The target is a protein containing an L,D-transpeptidase catalytic domain.

Target sequence: MFPRLAFAIAVAAGSILVGSPAQAAPEVVAFSGNYPSGTIVVRTNERRLYLVLGDGSAMRYKVGVGRAGKQWAGVSRVDGKYTYPAWAPPPEIRRDKPSLPEVIPGGSPHNPMGVAALTLTGGEYAIHGTNSPKSIGGFVSYGCIRMYNQDIADLYQRVQVGTPVVVQ

Starting binder, a 116-residue nanobody: QVQLVESGGGLVQPRGSLRLSCAASGFTISGWIVSWYRQAPGKEREMVSTINVALGIINYSDSVKGRFTISRDNAKNTVYLHMNSLKPEDTAVYYCNAKRVGISPWGQGTQVTVSS

Backbone model:
Amino acid sequence: MFPRLAFAIAVAAGSILVGSPAQAAPEVVAFSGNYPSGTIVVRTNERRLYLVLGDGSAMRYKVGVGRAGKQWAGVSRVDGKYTYPAWAPPPEIRRDKPSLPEVIPGGSPHNPMGVAALTLTGGEYAIHGTNSPKSIGGFVSYGCIRMYNQDIADLYQRVQVGTPVVVQ
Amino acid sequence: QVQLVESGGGLVQPRGSLRLSCAASGFTISGWIVSWYRQAPGKEREMVSTINVALGIINYSDSVKGRFTISRDNAKNTVYLHMNSLKPEDTAVYYCNAKRVGISPWGQGTQVTVSS
């Protein structure tokens, strides 16, 4: 898929080869819809997140989404950006996993937020990294949108507080 | 009316500990971002710690990371700041702020003084 990453993956002619990164690579794709440039669109059934670039294209990322009964839809905005946040498991998760500590430090390999988080208005959801890359592409969370750490790091640099987010 | 009331400040010796409380009334904190700020004399107000209450996503300033811990008790509608290993430079008025779209109330502050 050279076109989707041709510019982002510098390919020197004659390099070793093809195959570059397997899992943590966003790609530019055709994307139809009347969304302003810079809008994040999450398509839950696809387990994909799109950052709209304009001109009929978007940057596409593979994501993990809510499990059955935990999916949601709506319009919100990014209201906070954090690198290596600490995590205090919410009560619902602590009831399901009572052995979790009260707080997991930022940067810990046990922290499910991974390297960064984008929190959304309304206070209930975030787009964040992961400590479990195998969960990406699945219906796995309590409702938050999970990304490979390299992908959330890339998205983090491209968006700001106030960025519109549509989950569908 | 939405209101935040800080308590728990006081005079403490270096390397001591305090727990500040931010009690909310007029709203339920679970949908809010709650933050502690502090302002030392002659300095600008600075962020100390933030929690997205529902998600438990927490941030700390570099100056307090490892020494301070933010927590919440949804049943008491209260956010805490547990301050350990206190230093004279932590001396400040500590303020609680809660934030939601279009509204951002502040408490009146509580004084923390770490003797030198």
């Amino acid at each position: 898929m050279f076109p989707r990453l041709a510019f982002a993956i510098a390919v020197a002619a004659g390099s070793i080869l093809v195959g570059s990164p397997a899992q943590a690579a966003p790609e530019v794709v055709a994307f139809s819809g009347n969304y302003p440039s810079g809008t994040i669109v999450v398509r839950t059934n696809e387990r994909r997140l799109y950052l709209v670039l304009g001109d009929g294209s978007a940057m596409r990322y593979k994501v993990g989404v809510g499990r059955a009964g935990k999916q949601w839809a709506g319009v919100s905005r990014v209201d906070g950006k954090y690198t290596y946040p600490a995590w205090a498991p919410p009560p619902e998760i602590r009831r399901d996993k009572p052995s979790l500590p009260e707080v997991i430090p930022g940067g810990s390999p046990h922290n499910p937020m991974g390297v960064a988080a984008l929190t959304l208005t309304g206070g209930e959801y975030a787009i964040h990294g992961t400590n479990s890359p195998k969960s990406i592409g699945g219906f796995v969370s309590y409702g938050c949108i999970r990304m490979y750490n390299q992908d959330i790091a890339d998205l983090y640099q491209r968006v700001q507080v106030g960025t519109p987010v549509v989950v569908q | 009316q939405v209101q935040l009331v800080e308590s728990g400040g006081g005079l403490v010796q270096p390397r001591g500990s305090l727990r500040l409380s931010c009690a909310a009334s007029g709203f339920t904190i679970s949908g809010w971002i709650v933050s502690w700020y502090r302002q030392a004399p002659g300095k600008e107000r600075e962020m100390v710690s933030t929690i997205n209450v529902a998600l438990g996503i927490i941030n700390y300033s570099d100056s307090v990371k490892g020494r301070f811990t933010i927590s919440r008790d949804n049943a008491k509608n209260t956010v805490y700041l547990h301050m350990n290993s206190l230093k004279p430079e932590d001396t400040a008025v500590y303020y609680c702020n809660a934030k939601r779209v279009g509204i951002s109330p502040w408490g009146q502050g509580t004084q923390v003084t770490v003797s030198s």

The site spans target strand residues Tyr82, Ala117, Thr119, Tyr125 and Ala126 and neighboring loops, including Pro85 to Pro90, Met113 and Gly122 to Glu124. The starting binder engages it mainly through CDR2. Numbering is sequential along each chain rather than by antibody convention. All structures and binding outcomes are computed, and none has been measured. Each variant is built from and compared with the reference, the best design so far.

## Variant 1: positions 55 and 56

Changing leucine 55 to glutamate and glycine 56 to alanine in CDR2 makes predicted binding much weaker. In the reference, Leu55 rests against target Glu124, Tyr125 and Ala126 and hydrogen-bonds through backbone to Trp87, while binder Gly56 bonds to the backbone of target Ala88. The variant has no reliable pose. A carboxylate plausibly suits the leucine's site poorly, though neither substitution is isolated.

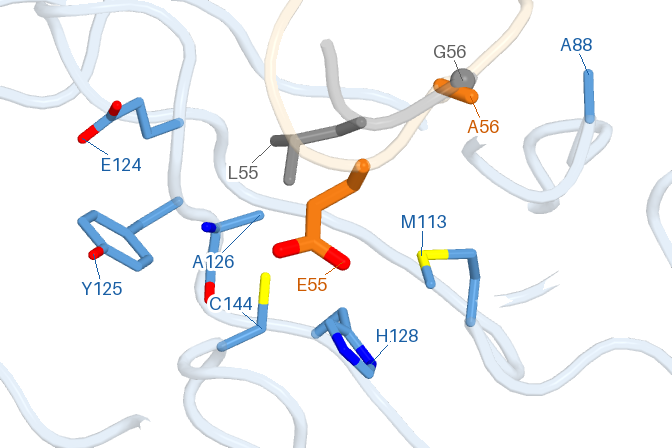
Glu55 and Ala56 overlaid on the reference pose near target Ala88, Glu124 and Tyr125, with old side chains gray, new ones orange and target residues blue. These views use one predicted model apiece and draw its polar contacts as dashes; the text counts only contacts that most of the models share.

## Variant 2: positions 55 and 56

Leucine 55 to isoleucine, again with glycine 56 to alanine, scores far below the reference. No dependable pose emerges, although position 55 stays hydrophobic. Isoleucine's branching near the backbone, the added methyl at 56, or both may be responsible.

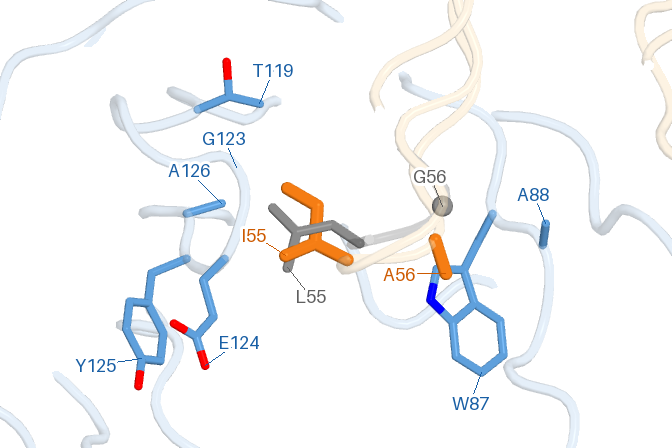
Binder Ile55 and Ala56 with target Trp87, Ala88 and Tyr125.

## Variant 3: positions 33, 54 and 59

Isoleucine 33 to arginine in CDR1, with alanine 54 to valine and asparagine 59 to leucine in CDR2, is computed to be strongly unfavorable. Arg33 gains a salt bridge to target Asp79, Val54 meets target Glu124, and Leu59 keeps the contact with target Tyr82. However, binder Ile57 leaves target Pro85 and Thr119, and framework Arg72 loses its hydrogen bond to target Ala88. These losses may outweigh the gains.

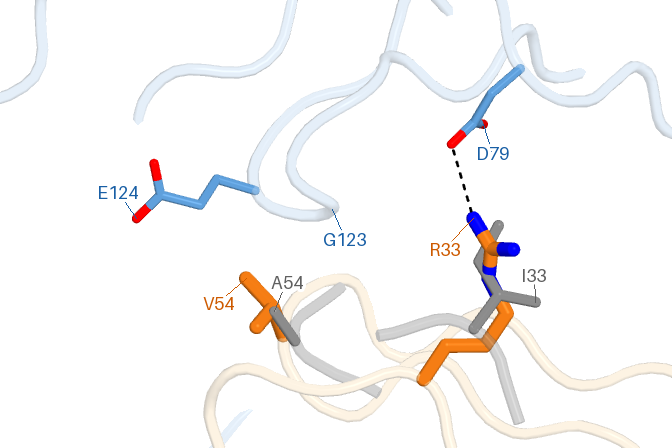
Binder Val54 and Arg33 with target Asp79, Gly123 and Glu124.

## Variant 4: positions 31, 55 and 56

Predicted binding is far weaker with glycine 31 to proline in CDR1, leucine 55 to valine and glycine 56 to leucine. The variant cannot be placed with confidence. Losing both flexible glycines may restrict the loops, and valine has less reach than leucine.

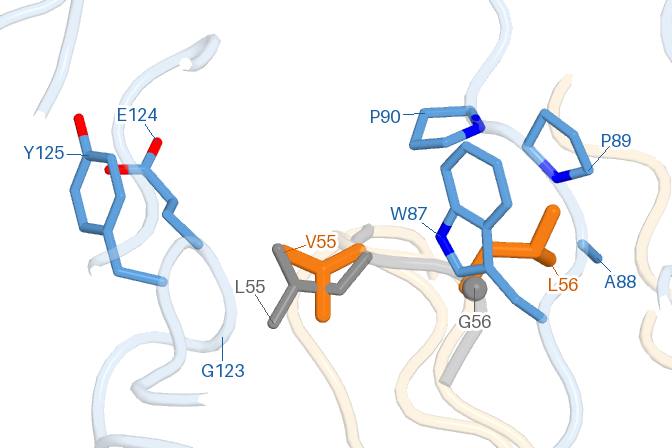
Binder Val55 and Leu56 overlaid on the reference pose near target Trp87, Ala88 and Tyr125.

## Variant 5: positions 31 and 52

Glycine 31 to isoleucine with asparagine 52 to glutamate in CDR2 scores far lower. Both original residues only graze the target, near Gly123, yet the pose becomes uncertain. Repulsion from target Glu124 is one possible cause.

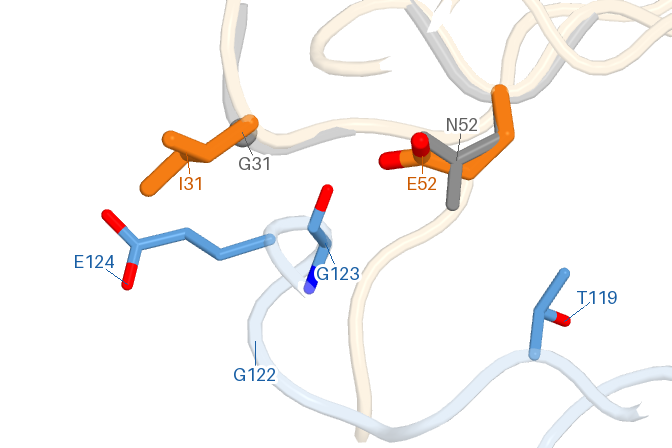
Binder Glu52 and Ile31 overlaid on the reference pose near target Thr119, Gly123 and Glu124.

## Variant 6: positions 55 and 57

Leucine 55 to arginine with isoleucine 57 to threonine is computed to be highly unfavorable. In the reference, Ile57 lies against target Pro85, Met113, Ala117 and Thr119, a largely nonpolar patch. Making both hydrophobic anchors polar probably explains the lack of a credible pose.

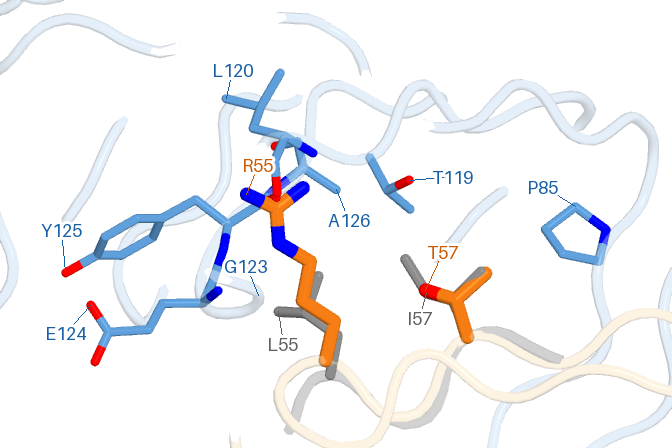
Binder Arg55 and Thr57 overlaid on the reference pose near target Pro85, Thr119 and Glu124.

## Variant 7: positions 31, 55 and 56

With glycine 31 to aspartate, leucine 55 to isoleucine and glycine 56 to valine, the design falls far below the reference in predicted binding. As with every joint change of 55 and 56 so far, the pose is unresolved, so Asp31 cannot be judged separately.

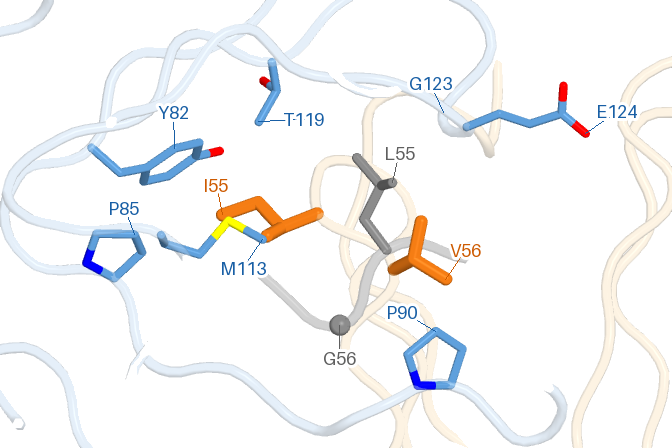
Binder Ile55 and Val56 with target Pro85, Pro90 and Glu124.

## Variant 8: positions 31, 54 and 100

Glycine 31 to lysine, alanine 54 to lysine and arginine 100 to tyrosine in CDR3 together make predicted binding stronger. The small residues at 31 and 54 only brushed the target, whereas both lysines lie against its Glu124 and form salt bridges with it. Tyr100 covers target Gly122, where arginine had no stable contact, and binder Leu55 reaches target Cys144. Charge pairing likely contributes, and all three substitutions enter the new reference.

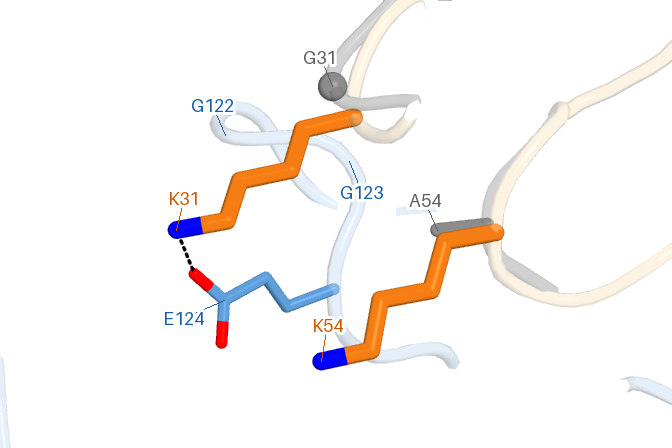
Binder Lys31 and Lys54 with target Gly122, Gly123 and Glu124.

## Variant 9: positions 31 and 57

Reverting lysine 31 to glycine while changing isoleucine 57 to valine scores far below the new reference. Position 31 loses its salt bridge to target Glu124. The shorter Val57 gains target Tyr82 but gives up Met113 and Ala117. Either loss could account for the drop.

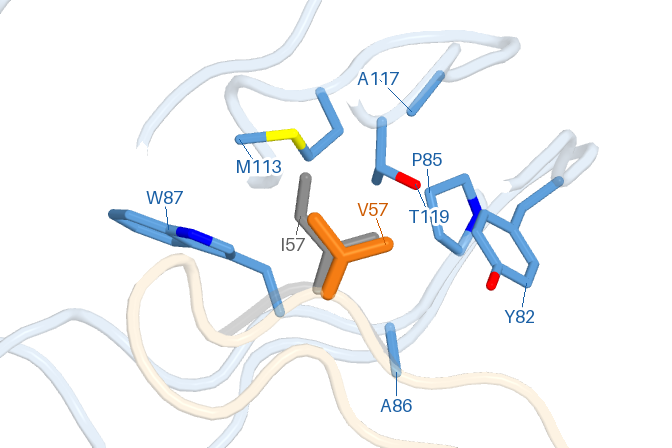
Binder Val57 with target Tyr82, Pro85, Met113, Ala117 and Thr119.

## Variant 10: positions 28, 54 and 101

Threonine 28 to serine, lysine 54 to alanine and valine 101 to phenylalanine are computed to be unfavorable together. CDR1 position 28 makes no steady contact either way. In CDR3, Phe101 packs against target Thr121 and Gly122, which apparently fails to offset losing the salt bridge from Lys54 to target Glu124.

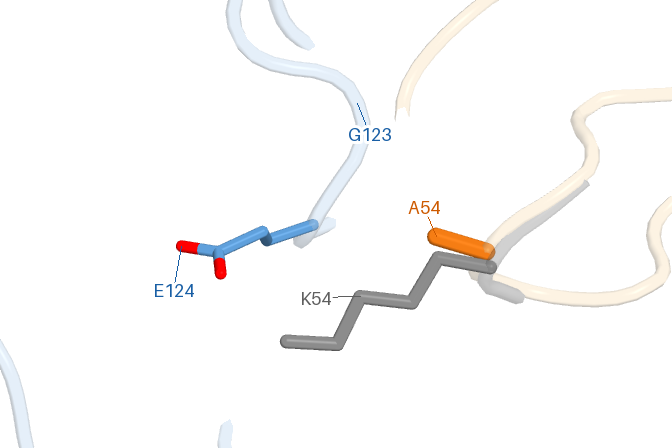
Binder Ala54 with target Gly123 and Glu124.

## Variant 11: positions 33, 56 and 100

Predicted binding is much weaker after isoleucine 33 to valine, glycine 56 to alanine and tyrosine 100 to phenylalanine. Val33 loses a marginal contact with target Asp79, and Phe100 still covers target Gly122. Ala56 keeps the backbone bond to target Ala88 and adds packing there, while binder Ile57 leaves target Thr119. These modest shifts do not explain so large a drop.

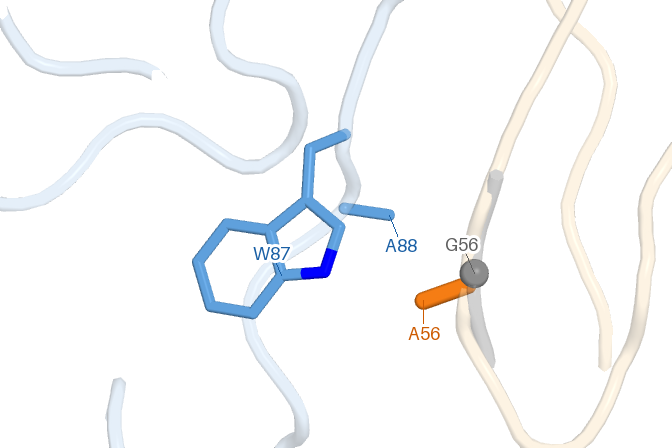
Binder Ala56 with target Trp87 and Ala88.

## Variant 12: positions 59 and 101

Asparagine 59 to aspartate with valine 101 to glycine scores above the reference and replaces it. Asp59 sits against target Tyr82 as asparagine did, and Gly101 gives up a faint contact with target Gly122. Binder Leu55 leaves target Cys144, suggesting that contact is dispensable. The contacts offer no clear reason for the gain.

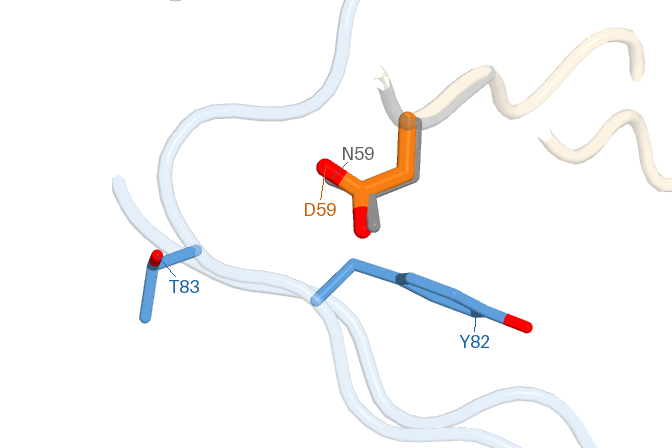
Binder Asp59 with target Tyr82 and Thr83.

## Variant 13: positions 54, 57 and 59

Lysine 54 to alanine, isoleucine 57 to methionine and aspartate 59 to asparagine make predicted binding far weaker. Ala54 only skims target Glu124, Met57 trades target Ala117 for Tyr82, and Asn59 stays on that tyrosine. Binder Thr50 and Tyr100 lose target Tyr82 and Gly122, respectively, suggesting a broader loosening of the fit.

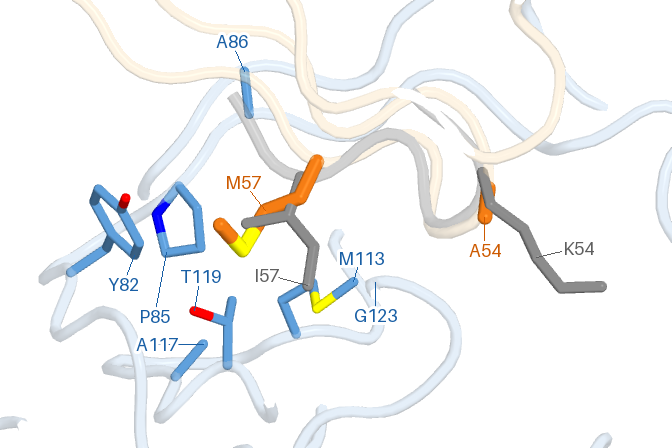
Binder Met57 and Ala54 with target Tyr82, Pro85, Met113 and Gly123.

## Variant 14: positions 56 and 100

Glycine 56 to arginine with tyrosine 100 to phenylalanine is computed to be very unfavorable. Arg56 retains the backbone bond and packs against target Ala88 and Pro90, while Phe100 stays on target Gly122. Binder Ile57 shifts from target Ala117 and Thr119 toward Tyr82, and binder Arg72 loses its bond to target Ala88. A side chain at 56 may displace CDR2, although Phe100, shared with variant 11, could also contribute.

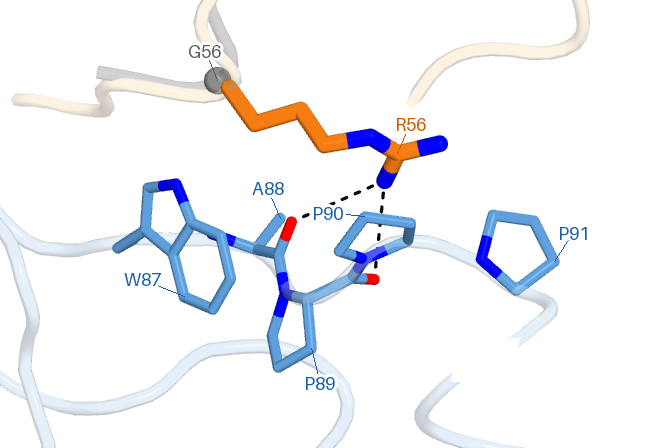
Binder Arg56 with target Trp87, Ala88 and Pro90.

## Variant 15: positions 33 and 52

Predicted binding is stronger with isoleucine 33 to threonine and asparagine 52 to histidine. The histidine ring packs against target Thr119 and Gly123, which asparagine barely reached, while Thr33 remains peripheral. Binder Lys31 gains target Gly123, and binder Ile57 exchanges target Thr119 for Tyr82. Fuller packing at 52 is a plausible cause, and both substitutions carry forward.

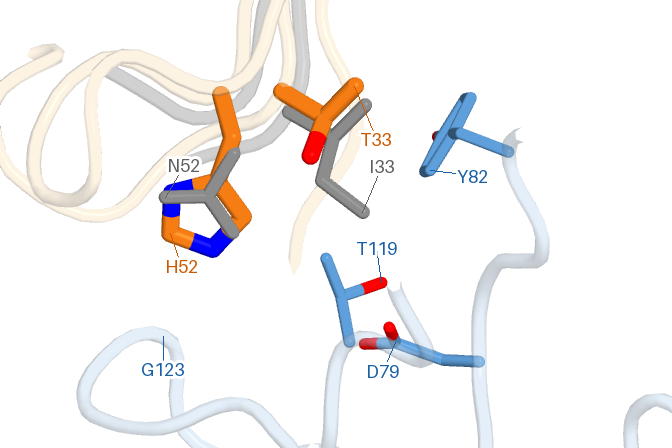
Binder His52 and Thr33 with target Asp79, Tyr82, Thr119 and Gly123.

## Variant 16: positions 57 and 58

Isoleucine 57 to valine with isoleucine 58 to threonine scores below the reference. Val57 touches target Thr119 in place of Ala117, and Thr58 preserves both the backbone bond and the packing with target Ala86. With contacts so similar, reduced hydrophobic bulk is only a tentative explanation.

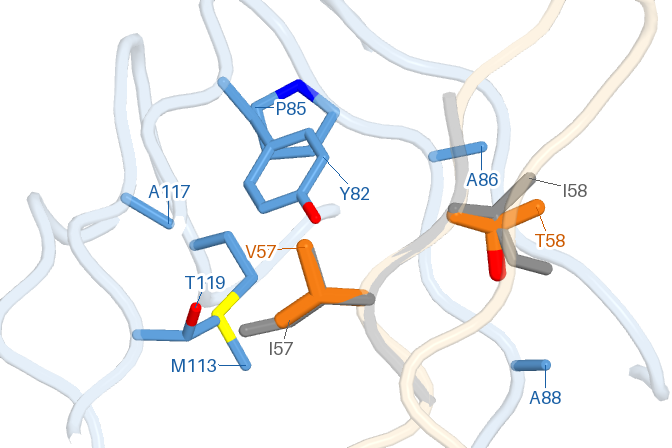
Binder Val57 and Thr58 with target Tyr82, Pro85, Ala86 and Met113.

## Variant 17: positions 52, 55 and 56

Histidine 52 to alanine, leucine 55 to isoleucine and glycine 56 to tyrosine are computed to be strongly unfavorable. No reliable pose remains. The substitutions remove the ring that lay against target Thr119 and Gly123 and again alter the center of CDR2, so the cause may be shared.

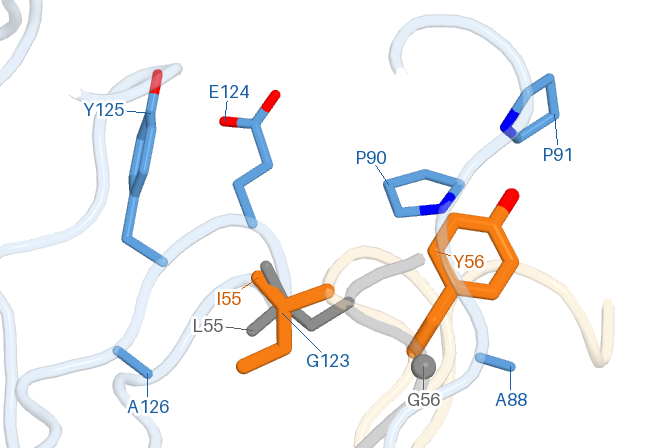
Binder Ile55 and Tyr56 with target Ala88, Pro90, Glu124 and Tyr125.

## What the predictions favor

Variant 15 is the best design overall, with a confidently modelled interface and far stronger predicted binding than the start.

Final sequence: QVQLVESGGGLVQPRGSLRLSCAASGFTISKWTVSWYRQAPGKEREMVSTIHVKLGIIDYSDSVKGRFTISRDNAKNTVYLHMNSLKPEDTAVYYCNAKYGGISPWGQGTQVTVSS

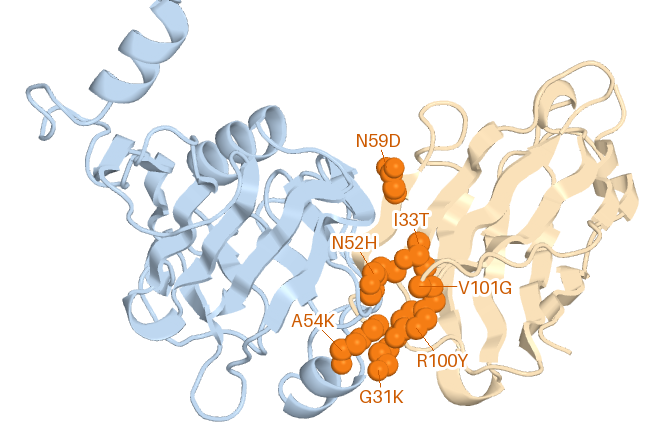
The final complex, with the target pale blue, the binder pale orange and side chains that differ from the start as orange spheres.

The predictions favor a CDR2 core of Leu55, Gly56, Ile57 and Ile58. It forms backbone hydrogen bonds with target Ala86 to Ala88, supported by framework Arg72. Leucine at 55 suits target Glu124 and Tyr125, and isoleucine at 57 suits the patch of target Tyr82, Pro85, Met113 and Ala117.

Around this core, the favored design has lysines at 31 and 54 to pair with target Glu124, histidine at 52 against target Thr119 and Gly123, and tyrosine at 100 over target Gly122. Thr33, Asp59 and Gly101 accompany computed gains, but their roles are less clear.

Substitutions were always combined, so these preferences remain inferences. The predictions argue against replacing Leu55, adding a side chain at 56, shortening or otherwise changing Ile57, and removing either lysine.